Engineer: The target is rhodanese from Aerococcus, possibly one domain of it, and the binder is a nanobody.

Target sequence: MNQVTIEEFYDIVKADGSVNILDVRPRELYEEGHVPGAVHFPLSEIEDHLDDLDKDQVYYVICHDGKGSKKGTEILDKNGFNAINVEKGVPDYPGELEK

Starting nanobody sequence: QVQLVESGGGLVQTGGSLRLSCAASGRTSDIAFMGWFRQAPGKEREFVSSIYRVGGFRFYANSVKGRFTISRDNAKNTVYLQMNSLKAEDTAVYYCAAKESNLLRTRKPDSYDYWGQGTQVTVSS

Folding the sequences together gives this model.
């Protein structure tokens, strides 16, 4: 499993604002605040909507505490997608969030 | 209330290029995704490409990968579709679409809230 720390992730987002970020949290948490540019892709629905993803792109997967994103990354890996788990989660993100 | 206006369609030879534009107006701050669909006579509307308002999320139908490029100019609220290496099967009315939800559901027409009137693209031999 490929993964990065939340601090490495922050540096990546600062350096390149065009990275693909999947937020796998429930909708309520996503709407309270998420990393700028993150798209909502809930963990409970990942396997039903794999056709909305592209196998030749890299996706950073983030959740609230690192557990959901680890599971989400494992599902994506098993299905042939390029996914990188973000350790920890949105509450530990050092940058500003958007709503 | 969001209004979408397409432009840039026309007649082009096989192998040629066109660039479509879609200008959004009205309450555009709530738009999360914009994209392109197309419909040939007697066929259902099919997904072509979509782009998220920020970041790098861009999606393409397999039939257009490597030939079409979607891009955006947020200052103008405009999305572009650069179409290269055009083929006869690309002939269709091209529709711009927009949705407010940030949920990654971009390939089905039913997931989009607003639609343009369409612009005709005709690719001839």
């Amino acid at each position: 499993m490929n993964q990065v720390t939340i601090e490495e992730f922050y540096d990546i987002v600062k350096a390149d604002g065009s990275v693909n970020i999947l937020d796998v949290r429930p909708r309520e948490l996503y709407e309270e605040g998420h990393v700028p540019g993150a798209v909502h892709f809930p963990l409970s629905e990942i396997e039903d909507h794999l056709d909305d993803l592209d196998k030749d792109q890299v996706y950073y997967v983030i959740c609230h505490d690192g557990k959901g994103s680890k599971k989400g990354t494992e599902i994506l890996d098993k299905n042939g997608f390029n996914a990188i788990n973000v350790e920890k989660g949105v509450p530990d993100y050092p940058g500003e969030l958007e709503k | 209330q969001v209004q979408l206006v397409e432009s840039g369609g026309g007649l082009v030879q096989t192998g040629g290029s066109l660039r479509l534009s879609c200008a959004a107006s009205g309450r555009t701050s709530d738009i999360a995704f914009m994209g392109w669909f197309r419909q040939a006579p007697g066929k259902e509307r099919e997904f072509v490409s979509s782009i998220y308002r920020v970041g790098g999320f861009r999606f393409y139908a397999n039939s257009v990968k490597g030939r079409f490029t979607i891009s955006r100019d947020n200052a103008k609220n405009t999305v572009y579709l650069q179409m290269n290496s055009l083929k006869a099967e690309d002939t269709a009315v091209y529709y711009c679409a927009a949705k407010e939800s940030n949920l990654l559901r971009t390939r089905k027409p039913d997931s989009y809230d607003y639609w343009g009137q369409g612009t005709q693209v005709t690719v001839s031999s």

The structures and the effects on binding discussed here are all computed by a structural model; they are likely, but nobody has confirmed them by measurement.

Engineer: The first step makes two substitutions in the nanobody, Phe57Trp and Leu104Gln, counting residues straight along the chain rather than by an antibody scheme. What do those residues touch, and what is the change in predicted affinity?

Analyst: Phe57 is in the second binding loop, CDR2. Its ring lies against the target's Asn20, Ile21, Leu22, Val39 and Tyr59, and its backbone hydrogen-bonds to Asn20. Leu104, in CDR3, rests on the target's Val39 and Phe41 and pairs backbone to backbone with His40. Predicted affinity falls by a large margin, so the starting design stays the running best. The model finds no placement it trusts for the variant, so there are no new contacts to read. Trp is bulkier than Phe, and Gln puts a polar group where a greasy one was; either could be at fault.

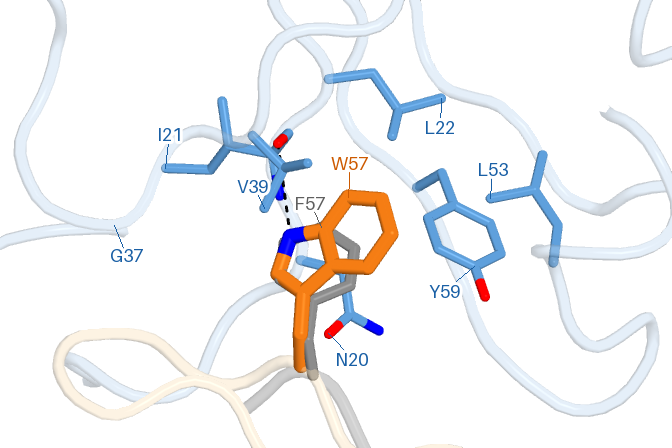
Close-up of Phe57Trp, with the old side chain in gray, the new one in orange and target residues, including Ile21, Leu22, Val39 and Tyr59, in blue. Here and below, any dashes link polar atoms that lie close in one sampled model; only those that persist from model to model count as bonds in the text.

Engineer: Next comes Phe57Ile alone, at that same spot against the target's Ile21, Leu22, Val39 and Tyr59. What does it do to binding?

Analyst: It is predicted to weaken binding severely, and the running best is unchanged. Again the model can't settle on a reliable pose. Since this is the only substitution, the loss belongs to position 57. Ile is greasy too, so hydrophobicity alone seems not to be enough; the likely shortfall is the flat aromatic ring.

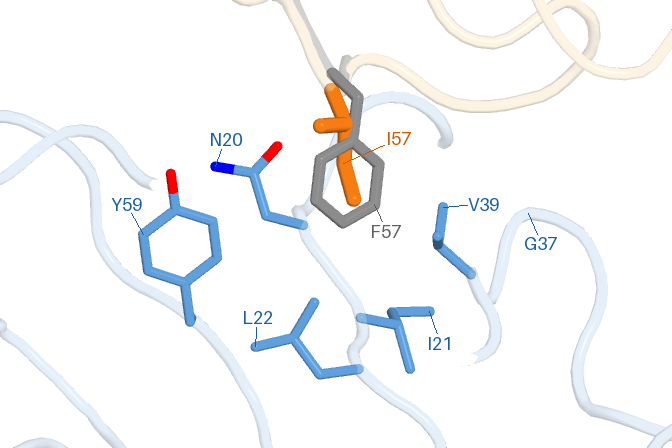
Close-up of Phe57Ile, drawn with the target's Asn20, Ile21, Leu22, Val39 and Tyr59.

Engineer: The following step pairs Phe57Leu with Arg58Ala. Arg58 is the next residue along CDR2, and its backbone hydrogen-bonds to the target's Gln57. Does the pair sacrifice binding strength?

Analyst: Yes, a great deal of strength is sacrificed in the prediction, and the pair is dropped. No dependable arrangement emerges for either new residue. Leu, like Ile, lacks a ring to lay against the target's Tyr59 and its neighbors, which may account for the loss, but the Arg58Ala share can't be separated out.

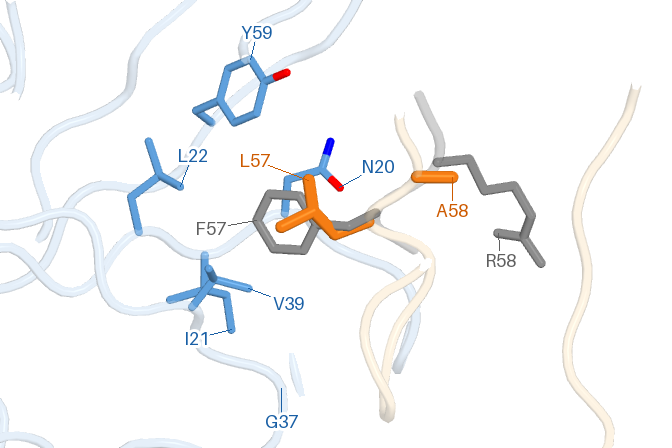
Close-up of Phe57Leu and Arg58Ala, drawn with the target's Asn20, Ile21, Leu22, Val39 and Tyr59.

Engineer: Now Tyr52Pro in CDR2 with Arg105Lys in CDR3. What are the two original residues doing?

Analyst: Tyr52 lies on the target's Gly37 and Val39, and its side chain hydrogen-bonds to the backbone of Ala38. Arg105 forms a salt bridge with the target's Glu45, and both packs against and hydrogen-bonds to His49.

Engineer: Verdict on the two together?

Analyst: Detrimental, and heavily so by the model's reckoning; the running best stands. The variant's pose is too uncertain to interpret. Pro has neither the aromatic ring nor the hydroxyl of Tyr, a plausible source of trouble, though the Lys change came along with it and may contribute.

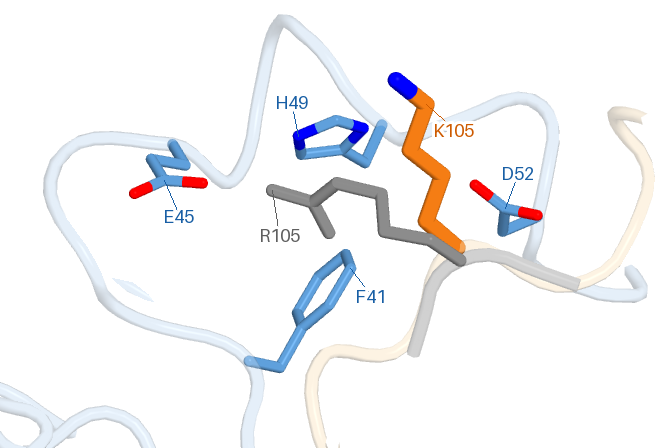
Close-up of Arg105Lys, drawn with the target's Phe41, Glu45, His49 and Asp52.

Engineer: The next step joins Val54Tyr in CDR2 to Ser101Asp in CDR3. Val54 only grazes the target's Gly37, and Ser101 has no lasting contact. Hypothetically, would this make the binder worse or better?

Analyst: Better, according to the prediction, by a clear margin. Both substitutions are carried forward into the new running best. Asp101 now forms a salt bridge with the target's Arg27, on a helix, while Tyr54 holds no steady contact. Opposite charges attract, so Asp101 is the more readily explained of the two, but the step doesn't isolate its effect.

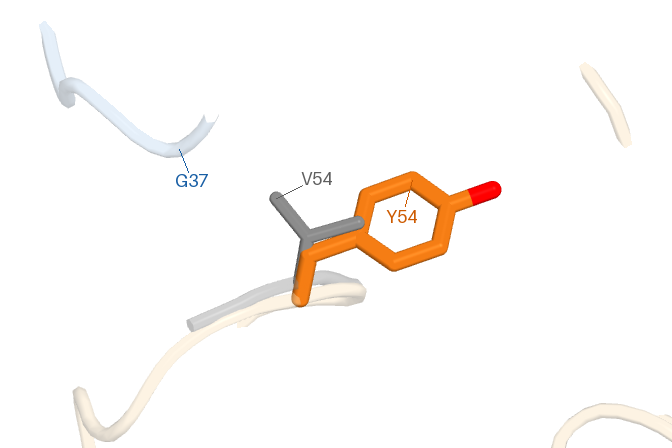
Close-up of Val54Tyr, drawn with the target's Gly37.

Engineer: On that new design, Arg53Val goes in with Phe57Tyr. Arg53 began with a salt bridge to the target's Glu98. Is that still there?

Analyst: No. In the running best Arg53 has no steady contact with the target, whereas Phe57 keeps its packing and its backbone bond to Asn20. As for the outcome, predicted affinity falls steeply, and both substitutions are discarded. Tyr57 keeps all the packing, and its side chain gains a hydrogen bond to the backbone of the target's Ile21, but the backbone bond to Asn20 is gone. So is a backbone pairing between the binder's Gly56 and the target's Ser18. Those losses may matter, yet the contacts don't fully explain so large a drop.

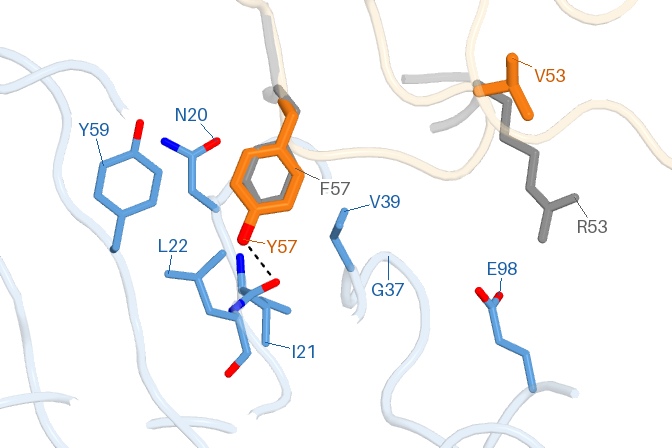
Close-up of Phe57Tyr and Arg53Val, drawn with target residues that include Ile21, Val39, Tyr59 and Glu98.

Engineer: Then Gly55Ala with Arg105Asn. Gly55 sits in CDR2, just brushing the target's Gly17 and Ser18, and Arg105 still holds Glu45 and His49. What does the pair do to binding?

Analyst: The model expects it to weaken binding greatly, so the running best is kept. Ala55 still only brushes the target. Asn105 is left with marginal contact to His49 and Asp52, and the salt bridge to Glu45 disappears. Asn is shorter and uncharged, which probably hurts, although this step alone can't clear Gly55Ala.

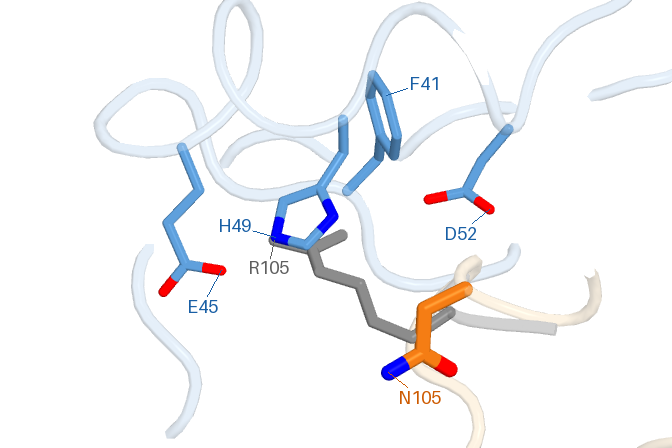
Close-up of Arg105Asn, drawn with the target's Phe41, Glu45, His49 and Asp52.

Engineer: Next, Phe57Gly and Leu104Tyr. That touches the aromatic contact in CDR2 and, in CDR3, the Leu resting on the target's Val39 and Phe41. Does it sacrifice binding strength?

Analyst: Yes, the predicted loss is large, and neither substitution is kept. The model offers no trustworthy pose. Gly has no side chain at all, so whatever Phe57 contributes through its ring must vanish; what Tyr does at 104 remains unknown.

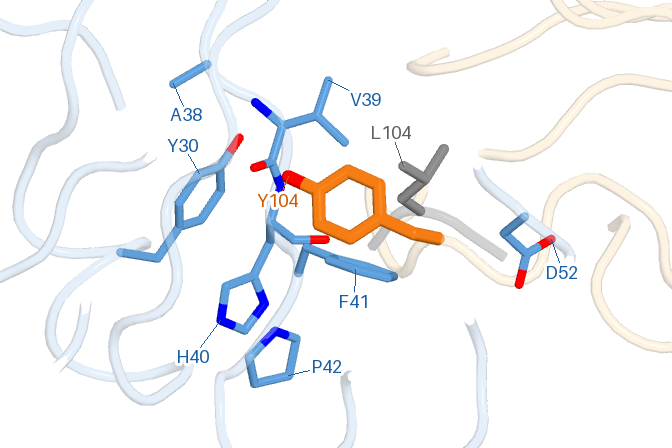
Close-up of Leu104Tyr, laid onto the earlier design's pose, with the target's Val39, His40 and Phe41 among the residues drawn.

Engineer: Tyr52Phe and Arg53Asp come next. Tyr52 packs on the target's Gly37 and Val39 and bonds to the backbone of Ala38; Arg53 is still without a steady partner. Verdict?

Analyst: Detrimental, with a large predicted loss, and the running best doesn't change. Phe52 keeps the packing on Gly37 and Val39 but can't make the hydrogen bond to Ala38, because it lacks the hydroxyl. Asp53 finds no steady contact. The missing hydrogen bond is a reasonable suspect, though the new negative charge at 53 could also play a part.

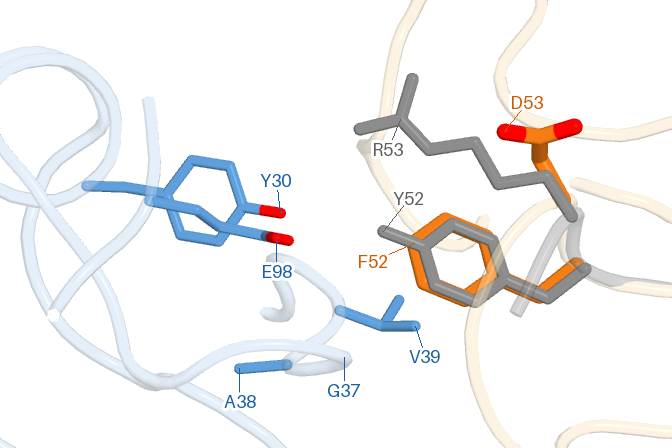
Close-up of Tyr52Phe and Arg53Asp, drawn with target residues that include Gly37, Ala38, Val39 and Glu98.

Engineer: Now Asp101Tyr by itself, replacing the residue that bridges to the target's Arg27. Better or worse?

Analyst: Much worse, in the model's estimate, and Asp101 stays. The pose can't be relied on, so there is no telling what Tyr101 touches. Tyr carries no negative charge to answer Arg27, which fits the loss. As a lone substitution, it ties the drop to position 101.

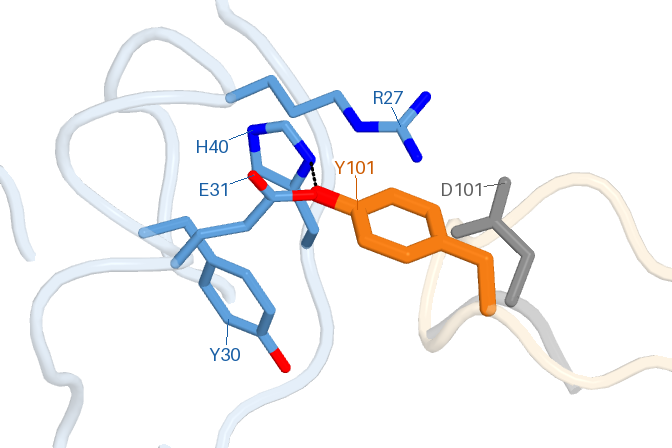
Close-up of Asp101Tyr, drawn with the target's Arg27, Tyr30, Glu31 and His40.

Engineer: Arg105Asn returns, this time without the Gly55 change. The Arg still has its salt bridge to the target's Glu45 and its contacts with His49. How does predicted affinity respond?

Analyst: Predicted affinity falls a long way, and the running best holds its place. Asn105 again makes only marginal contact with His49 and Asp52. The binder's Phe59 and Arg107 pick up contacts with the target's Tyr59 and Asp52, but these evidently don't compensate. So this one substitution is enough for a large loss, probably because the charge and reach of Arg are both missing.

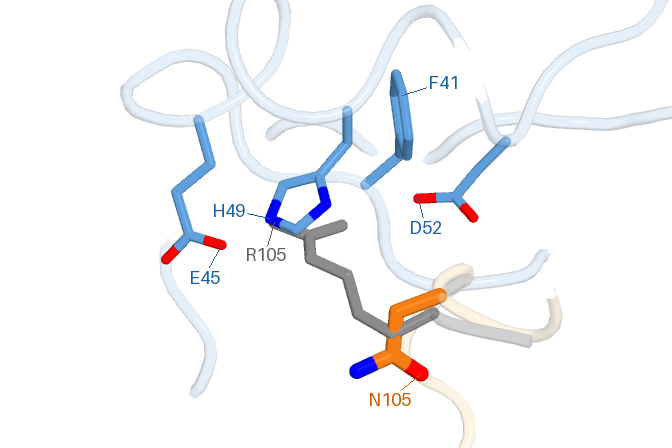
Close-up of Arg105Asn as a single substitution, drawn with the target's Phe41, Glu45, His49 and Asp52.

Engineer: What about Phe57Leu combined with Leu104Gln? Both original residues lean on the target's Val39, among others. What happens to binding?

Analyst: It is predicted to weaken drastically, and the pair goes no further. The model gives no pose worth reading. Leu57 has no aromatic ring and Gln104 is polar where Leu was greasy, so both are suspects, and the step can't divide the blame.

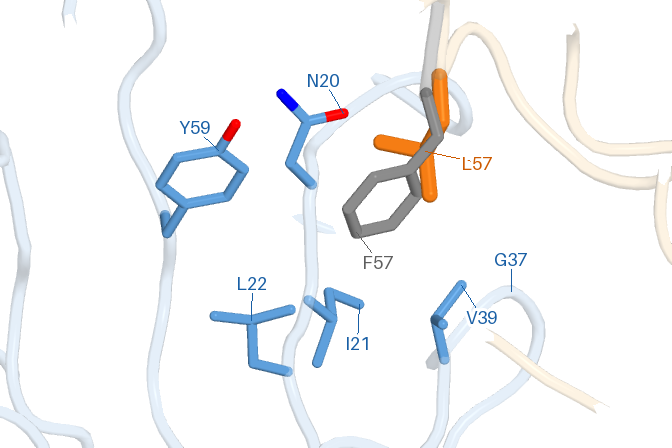
Close-up of Phe57Leu, laid onto the earlier design's pose, with the target's Ile21, Leu22, Val39 and Tyr59 among the residues drawn.

Engineer: Arg105Lys now gets a step to itself. It keeps the positive charge facing the target's Glu45. Does it sacrifice binding strength?

Analyst: Yes, some strength is lost in the prediction, a plain drop rather than a huge one. Arg105 remains in the running best. Lys105 still packs on His49 but has neither the salt bridge to Glu45 nor the hydrogen bond to His49. Arg's larger charged group, with more hydrogen-bonding capacity, probably serves both neighbors better.

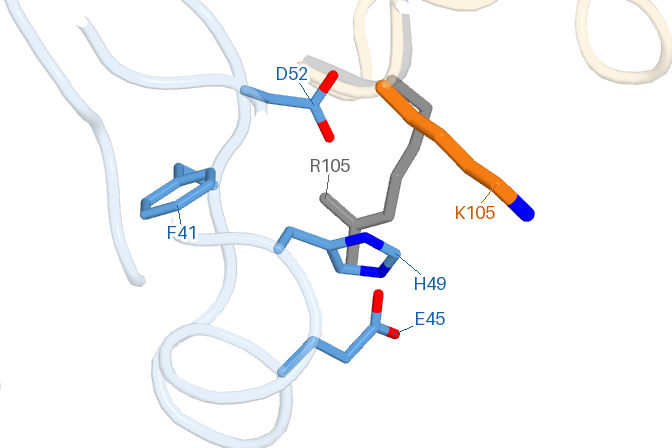
Close-up of Arg105Lys as a single substitution, drawn with the target's Phe41, Glu45, His49 and Asp52.

Engineer: Next are Arg53Leu in CDR2 and Glu100Leu in CDR3. Does either original residue hold the target?

Analyst: Neither has a steady contact in the running best.

Engineer: Verdict on replacing both, then?

Analyst: Beneficial, by a clear predicted margin, and the two Leu residues join the running best. Neither makes a steady contact of its own, and the backbone pairing between the binder's Gly56 and the target's Ser18 is lost. The contacts therefore don't explain the gain. Perhaps shedding two charges that had no steady partner on the target helps, but that is a guess, and the substitutions weren't tested apart.

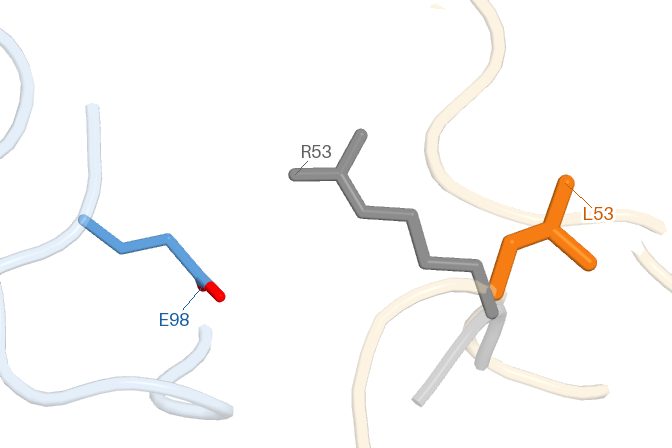
Close-up of Arg53Leu, drawn with the target's Glu98.

Engineer: Tyr52Asn follows, alone. Tyr52 is still packing on the target's Gly37 and Val39 and bonding to the backbone of Ala38. Would Asn make a better binder or a worse one?

Analyst: A far worse one, the model predicts, so Tyr52 stays. Asn52 hardly reaches Gly37 and Val39, and the hydrogen bond to Ala38 is gone. Asn is small and polar, a poor stand-in for a broad aromatic ring. With nothing else altered, the loss can be assigned to position 52.

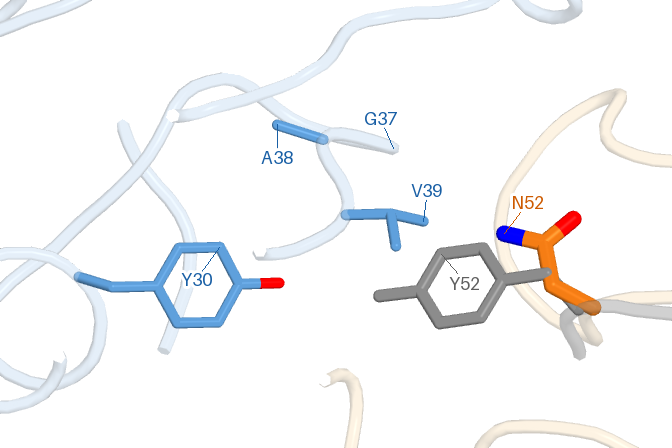
Close-up of Tyr52Asn, drawn with the target's Tyr30, Gly37, Ala38 and Val39.

Engineer: Then Asp101Asn with Thr106Val, both in CDR3. Asp101 bridges to the target's Arg27, and Thr106 hydrogen-bonds through its backbone to Asp52. What is the change in predicted affinity?

Analyst: Predicted affinity falls, plainly but not drastically, and the running best is retained. Asn101 has only slight contact with Arg27, while Val106 keeps the backbone bond to Asp52. The binder's Arg58 loses its backbone bond to the target's Gln57. Asn is neutral, so losing the charge attraction to Arg27 is the likeliest cause, without ruling out a part for Val106.

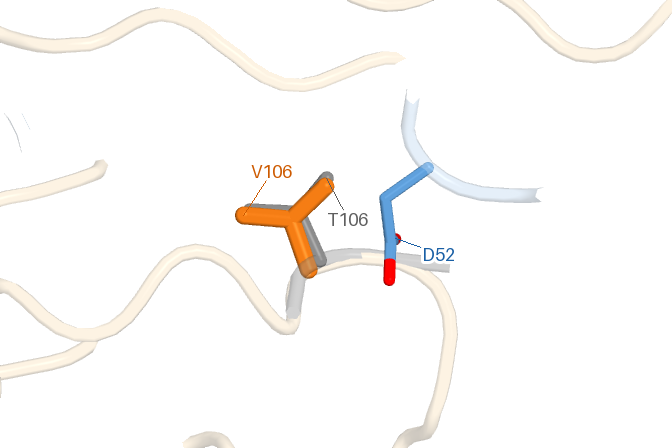
Close-up of Thr106Val, drawn with the target's Asp52.

Engineer: Arg58Ile is next. Arg58 touches the target through its backbone, at Gln57. What does changing the side chain do to binding?

Analyst: It is predicted to strengthen binding clearly, and Ile58 enters the running best. The backbone bond to Gln57 persists, as it can when only the side chain changes. Ile58's side chain gains no recorded contact, so the interface doesn't show where the improvement comes from. It does suggest that the positive charge of Arg isn't needed here.

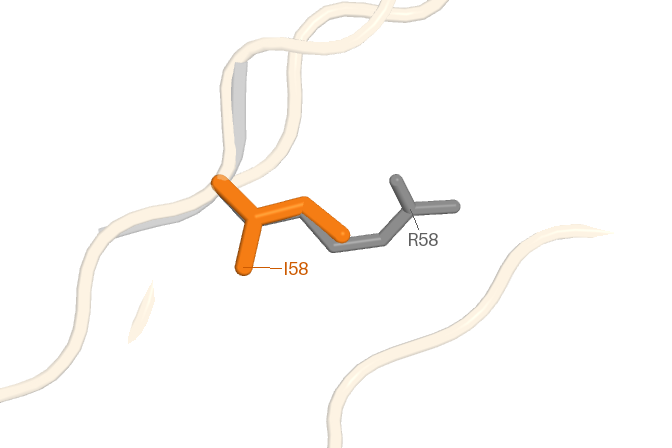
Close-up of Arg58Ile, where no target residue is close enough to be drawn.

Engineer: Which design is the overall best, and how does it compare with the start?

Analyst: The design carrying Arg53Leu, Val54Tyr, Arg58Ile, Glu100Leu and Ser101Asp. It is predicted to bind far better than the starting nanobody, and the model is confident of its interface.

Final nanobody sequence: QVQLVESGGGLVQTGGSLRLSCAASGRTSDIAFMGWFRQAPGKEREFVSSIYLYGGFIFYANSVKGRFTISRDNAKNTVYLQMNSLKAEDTAVYYCAAKLDNLLRTRKPDSYDYWGQGTQVTVSS

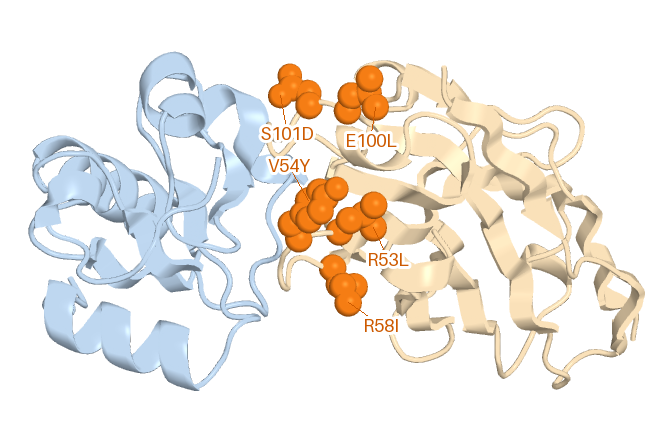
The whole final complex, with the target in pale blue, the binder in pale orange and the side chains that differ from the start as orange spheres.

Engineer: So what does this target want from a binder?

Analyst: The predictions favor an aromatic anchor at binder position 57, set against the target's Asn20, Ile21, Leu22, Val39 and Tyr59. Phe is the best residue tried. Ile fails on its own, and Trp, Leu, Tyr and Gly all appear in losing pairs, so the case against those four is less direct.

Position 52 favors Tyr, which combines packing on the target's Gly37 and Val39 with a hydrogen bond to the backbone of Ala38. Asn is clearly a poor choice; Phe and Pro look poor too, but only in combination with other changes.

Position 105 favors Arg, beside the target's Glu45 and His49. Lys costs something and Asn costs much more, so both the charge and the particular shape of Arg seem to count.

Position 101 favors a negative charge facing the target's Arg27. Asp arrived in a winning pair, Tyr in its place is very costly, and Asn loses in company with another change.

At 104, Leu rests on the target's Val39 and Phe41 and is worth keeping, but Gln and Tyr were only tried alongside changes at 57, so its own importance is unproven.

Away from these anchors, side chains without a steady partner on the target look like the better places to experiment. Ile at 58 helps by itself, and Leu at 53 and 100 helps as a pair, for reasons the contacts don't reveal. What the predictions advise against is trading away the ring at 57, the Tyr at 52, the Arg at 105 or the negative charge at 101.